# Designing a minibinder against a bacterial L,D-transpeptidase

The target is a bacterial L,D-transpeptidase, from an enzyme family known for cross-linking cell-wall peptidoglycan. Its binding site combines strand residues with neighbouring loops, and the binder is a helical protein of 71 residues.

Target sequence: MANYTIDIKRGKDSGTLTYSGGVSVSTTCWWDPKRKIPARTYTGCSATTMATKKNSLGKPREAIFFPDVPGYKGIFIHMGTNAAWSDGCIVIAEAEIKKIYNDILPKDGKNVTVTVSDE

Starting binder: QRERERLREEREFQLNLMMGDIMRKKYGLSESSIDYILQTTGKEFYREVKDDRKLTLGNLFFYIYERVLNQ

The target's strands contribute Thr48, Thr49, Phe65 and Phe76, while its loops supply Arg35, the stretch from Met50 to Lys54, Lys73, Gly74 and Asp108, among others.

All structures and outcomes here are computed from models of the interface, and none is measured. Each round makes one or more swaps in the parent, the best binder so far, and is judged against it.

## The second helix and the loop-facing side of the first

Q: If the Ser32 to Thr variant were built, would it outbind the parent?

A: Probably not; the two are predicted to be even. Binder Ser32, on the second helix, only grazes the target's Arg35, Lys73 and Gly74. Threonine adds a methyl group but no reach, and grazes the same residues. The parent stays.

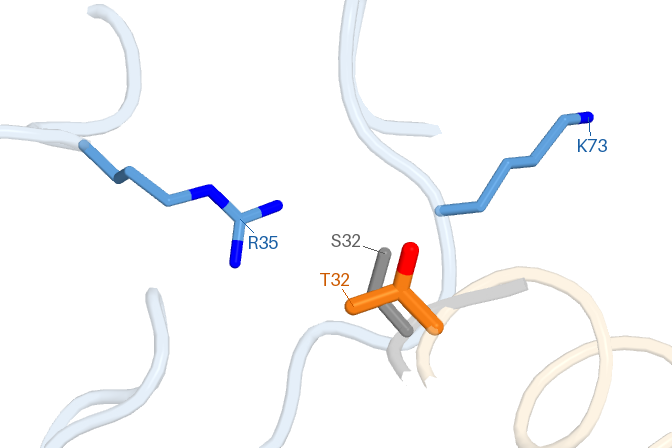
Ser32 to Thr near target Arg35 and Lys73, with the old side chain gray, the new one orange and target residues blue. Here and below, any dashes link polar atoms that lie close in one sampled model; the text counts only contacts that most of the models share.

Q: What is the expected outcome of Phe13 to Gly, Leu17 to Met and Glu31 to Asp together?

A: Weaker predicted binding, so the parent stays. On the first helix, binder Phe13 lies against target Ala51, Thr52, Lys53, Lys54 and Pro60, and Leu17 against Thr52. Neither replacement holds a contact. Binder Asn16 also leaves Ala51, and Lys43 loses its hydrogen bond to the target's Thr49 backbone.

On the second helix, Asp31 gains a salt bridge to target Lys53, and Asp31, Ile34 and Asp35 pick up contacts around target Thr52. These apparently cannot make up for the losses, though no single swap is isolated.

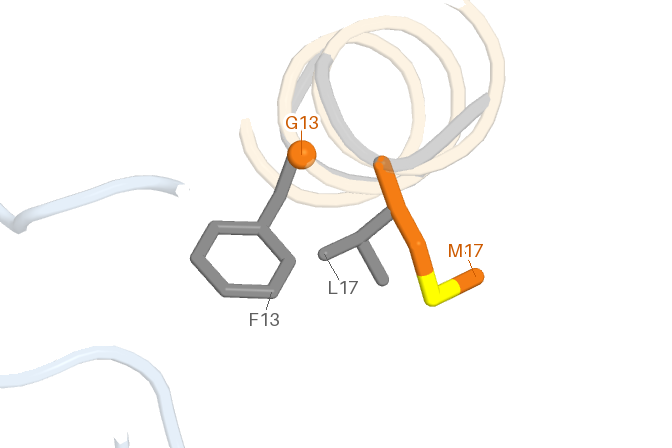
Phe13 to Gly and Leu17 to Met, with the old binder laid onto the new pose and no target residue near enough to draw.

Q: Does Thr40 to Leu make the binder hold the target better?

A: No, predicted binding stays about the same, and the parent is kept. Both side chains rest on target Phe65 from the second helix, so the extra hydrophobic bulk finds no new partner. Binder Tyr36 gains a hydrogen bond to the target's Pro67 backbone, while Gln39 loses one to the Thr49 backbone.

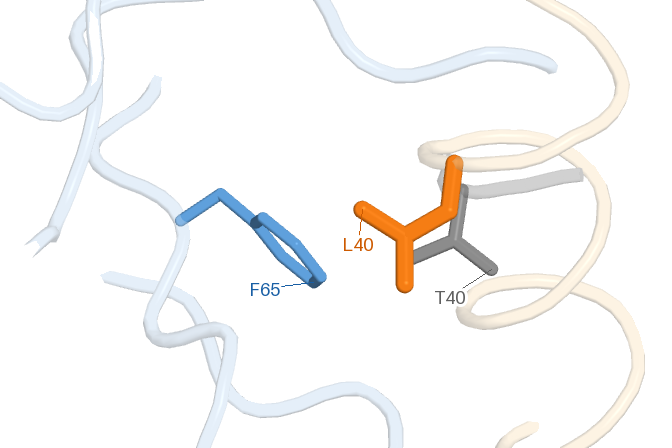
Thr40 to Leu beside target Phe65.

Q: What are Phe13 to Asp, Leu38 to Ser and Lys43 to Arg likely to do?

A: They are predicted to weaken binding greatly, and are dropped. The variant has no reliable docked position, so its contacts cannot be read. In the parent, Phe13 and Leu38 both cover target Ala51, while Lys43 bonds to Thr48, Thr49 and Asp108. Trading two hydrophobic side chains for small polar ones is a plausible cause, but the bulkier arginine may contribute.

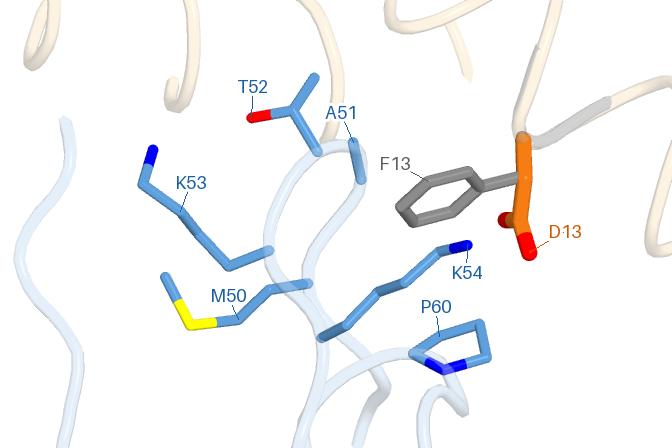
Phe13 to Asp, laid onto the earlier design's pose, with target Met50 through Lys54 and Pro60.

## Outlying positions and the rim of the site

Q: Do Met19 to Val, Leu57 to Glu and Phe62 to Glu tend to improve or spoil binding?

A: They tend to spoil it in the prediction, so the parent stays. Position 19, on the first helix, and positions 57 and 62, on the third, have no steady target contact before or after. The variant even gains a salt bridge from binder Glu31 to target Lys53, plus hydrogen bonds from Asp35 and Gln39. Contacts do not explain the decline; the two glutamates may disturb the binder's own packing.

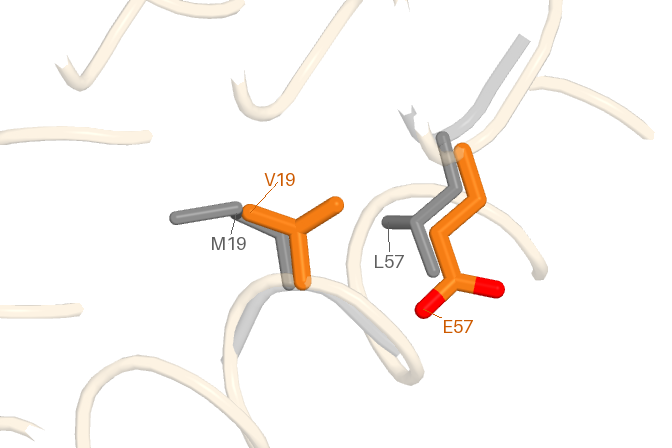
Met19 to Val and Leu57 to Glu, with no target residue near enough to draw.

Q: Would a Ser32 to Asn variant beat the parent?

A: Most likely, yes: it is predicted to bind better and becomes the parent. Where serine only brushes the site, asparagine hydrogen-bonds to target Arg35. Its amide reaches farther than the hydroxyl of serine or threonine, which may be why it helps.

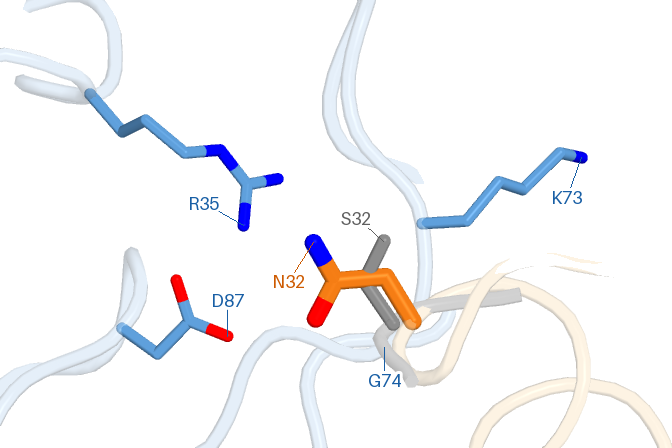
Ser32 to Asn among target Arg35, Lys73, Gly74 and Asp87.

Q: What is expected of Met19 to Val alone?

A: Probably unchanged binding, so the Asn32 parent stays. Neither side chain keeps in touch with the target. This suggests that the third-helix swaps drove the earlier decline, although the parent differed then.

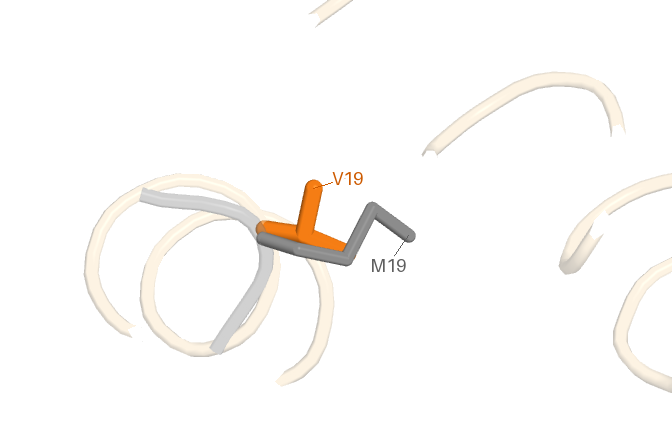
Met19 to Val, with no target residue near enough to draw.

## Polar contacts along the helices

Q: Does Lys43 to Val strengthen binding?

A: No, the variant is predicted to bind worse and is dropped. From the second helix, lysine hydrogen-bonds to target Thr48 and the Thr49 backbone and forms a salt bridge with Asp108. Valine merely touches Asp108. Short and uncharged, it can replace none of those bonds, which probably explains the loss.

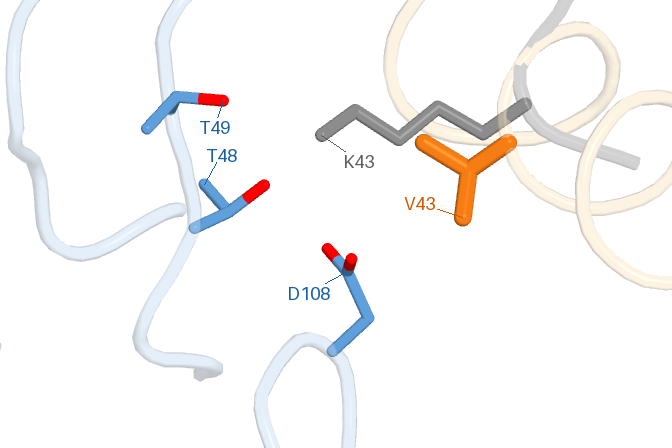
Lys43 to Val beside target Thr48, Thr49 and Asp108.

Q: What are Phe13 to Trp, Asn16 to Leu and Asn32 to Trp likely to do?

A: They are predicted to diminish binding sharply, and the parent stays. No dependable complex emerges. Leucine cannot reproduce Asn16's side-chain hydrogen bond to the target's Ala51 backbone. The tryptophans may crowd the loops where Phe13 nestles and Asn32 meets target Arg35, but the three effects cannot be separated.

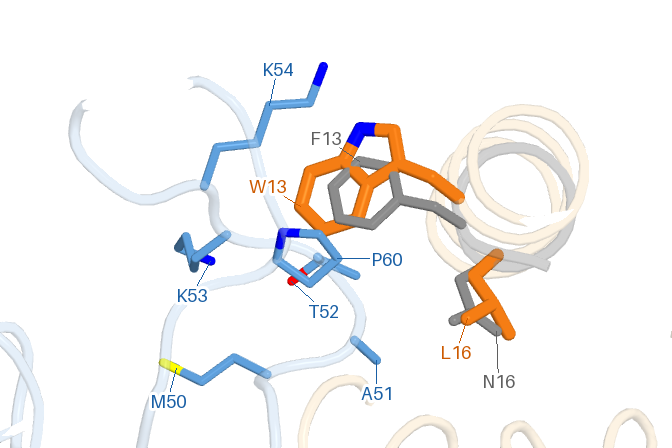
Phe13 to Trp and Asn16 to Leu, with target Met50 through Lys54 and Pro60.

Q: Do Asn32 to Ser, Thr40 to Asn and Lys43 to Ala tend to help or harm binding?

A: They harm predicted binding severely and are discarded. The model cannot place this variant with confidence. Serine undoes the earlier gain, asparagine puts an amide where threonine meets target Phe65, and alanine removes the charge that pairs with target Asp108. The losses may compound.

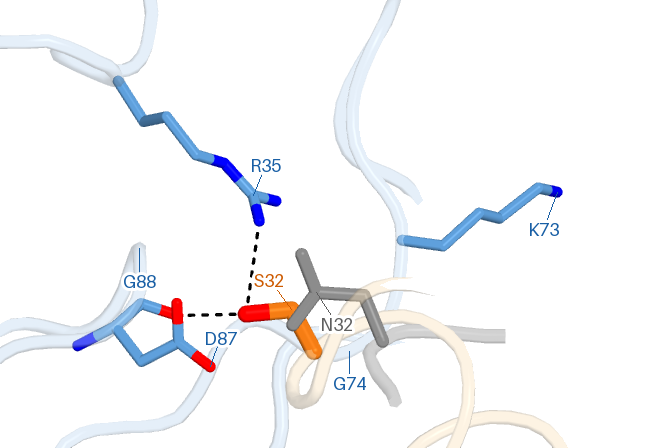
Asn32 to Ser near target Arg35, Lys73, Gly74, Asp87 and Gly88.

Q: Would a variant with Lys25 to Glu, Gln39 to Asn and Leu60 to Phe beat the parent?

A: Probably not; it is predicted to fall short and is dropped. Binder positions 25 and 60, on the first and third helices, make no lasting target contact either way. On the second helix, Asn39 keeps glutamine's packing against target Phe65 and Phe76 but loses its hydrogen bonds to Thr48 and the Thr49 backbone. That makes it the leading suspect, though it is not isolated here.

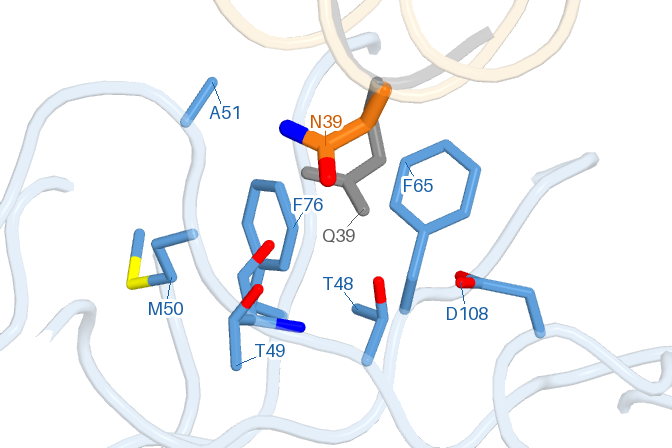
Gln39 to Asn with target Thr48 through Ala51, Phe65, Phe76 and Asp108.

## The first helix and the target's Lys53

Q: What is the expected outcome of Glu9 to Arg, Met18 to Glu and Met19 to Val?

A: Improved predicted binding, and all three pass into the new parent. None of these first-helix positions steadily touches the target, before or after. Binder Glu31 gains a salt bridge to target Lys53, while Asn32 loses its bond to target Arg35.

The effect is presumably indirect. The same bridge appears in earlier variants that fare worse, so it is not a full explanation. Val19 alone makes little difference, which points toward the other swaps or the combination.

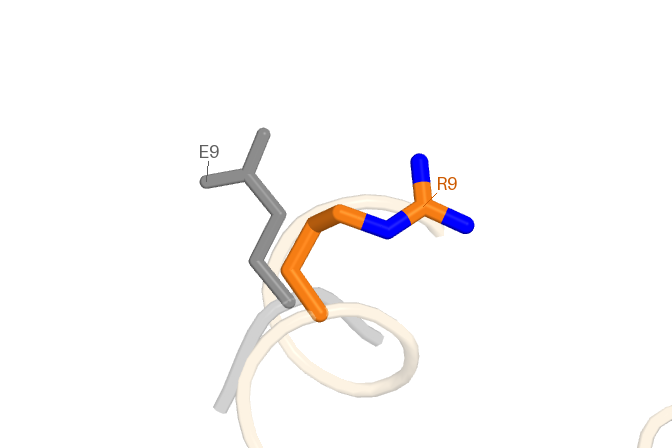
Glu9 to Arg, with no target residue near enough to draw.

Q: Do Asn16 to Asp, Glu31 to Asp and Lys43 to Leu improve binding?

A: No, predicted binding is far worse, and the parent stays. No trustworthy binding arrangement is found. Asp16 lacks the amide that can donate a hydrogen bond to the target's Ala51 backbone, and Leu43 cannot bond to target Thr48 or Asp108. Asp31 shortens the partner of target Lys53, although aspartate does reach it in the second round. Blame cannot be assigned to one swap.

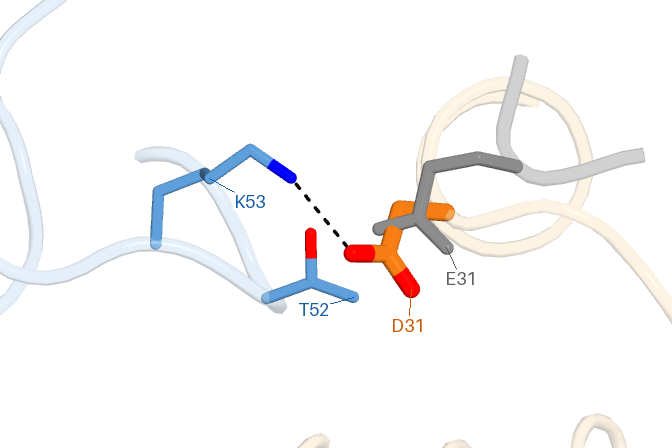
Glu31 to Asp beside target Thr52 and Lys53.

## The middle of the second helix

Q: What is Leu38 to Asn likely to do?

A: It is predicted to weaken binding greatly and is dropped. Both side chains touch target Ala51, so contacts alone do not explain the size of the loss. Alanine's methyl group suits a hydrophobic neighbour, and an amide here may be buried without a bonding partner. The earlier variant with polar Ser38 fits that reading.

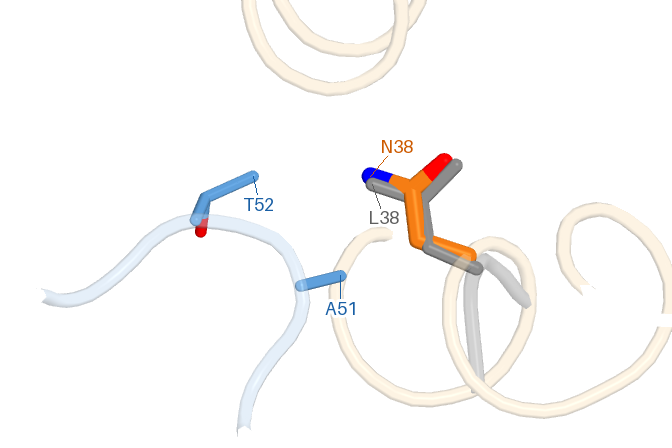
Leu38 to Asn beside target Ala51 and Thr52.

Q: Does Gln39 to Asn by itself tend to improve or spoil binding?

A: It tends to spoil predicted binding, so the parent keeps glutamine. Asparagine again touches target Phe65 and Phe76 but misses Thr48 and the Thr49 backbone, probably because it is one carbon shorter. Binder Asp35 gains a hydrogen bond to target Thr52, while Glu31 loses its bridge to Lys53.

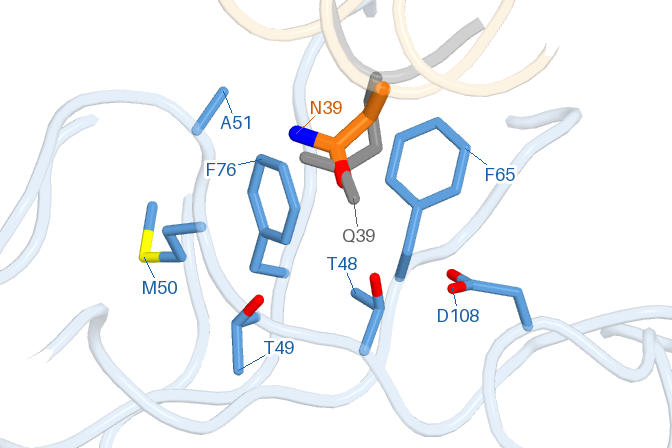
Gln39 to Asn with target Thr48 through Ala51, Phe65, Phe76 and Asp108.

Q: If the Asp35 to Glu variant were built, would it beat the parent?

A: Most likely, yes: predicted binding improves, and the swap is kept. Binder Asp35 rests only on target Phe76. Glutamate also lies against Met50 and Ala51, and hydrogen-bonds to the Ala51 and Thr52 backbones and the Thr52 side chain. The extra carbon seems to bring the carboxylate within reach of this loop. Binder Asn32 also gains a bond to the target's Gly74 backbone, while Gln39 gives up its bond to Thr48.

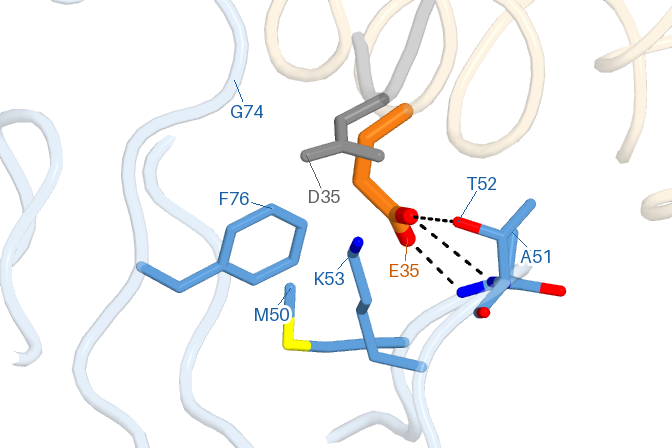
Asp35 to Glu among target Met50 through Lys53, Gly74 and Phe76.

## What the target wants from a binder

The best design carries Glu9 to Arg, Met18 to Glu, Met19 to Val, Ser32 to Asn and Asp35 to Glu. It is predicted to bind far better than the start, with a confidently modelled interface.

Final binder: QRERERLRREREFQLNLEVGDIMRKKYGLSENSIEYILQTTGKEFYREVKDDRKLTLGNLFFYIYERVLNQ

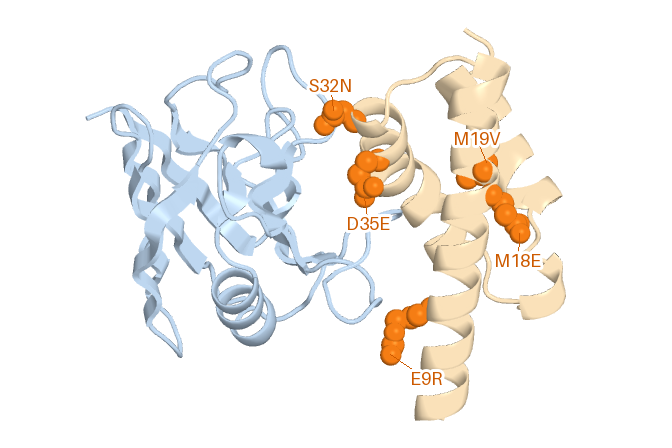
The whole final complex, with the target pale blue, the binder pale orange and side chains that differ from the start as orange spheres.

The predictions favor hydrophobic cover for the target's Ala51 loop, supplied by binder Phe13, Leu17 and Leu38, with Asn16 bonding to its backbone. Leu38 has direct support, whereas the other three are only changed in groups. Binder Tyr36 and Thr40 cover target Phe65, and leucine does about as well at position 40.

They also favor polar side chains with enough reach: Glu35 for target Ala51 and Thr52, Gln39 for the Thr49 backbone, Lys43 for Thr48 and Asp108, and Asn32 for Arg35 or Gly74. Binder Glu31 pairs with target Lys53, though that bridge guarantees no gain.

The predictions argue against shortening positions 35 or 39, making position 38 polar, or removing the charge at 43. Distant positions need care too: the variant with glutamates at 57 and 62 is predicted to bind worse, though neither touches the target.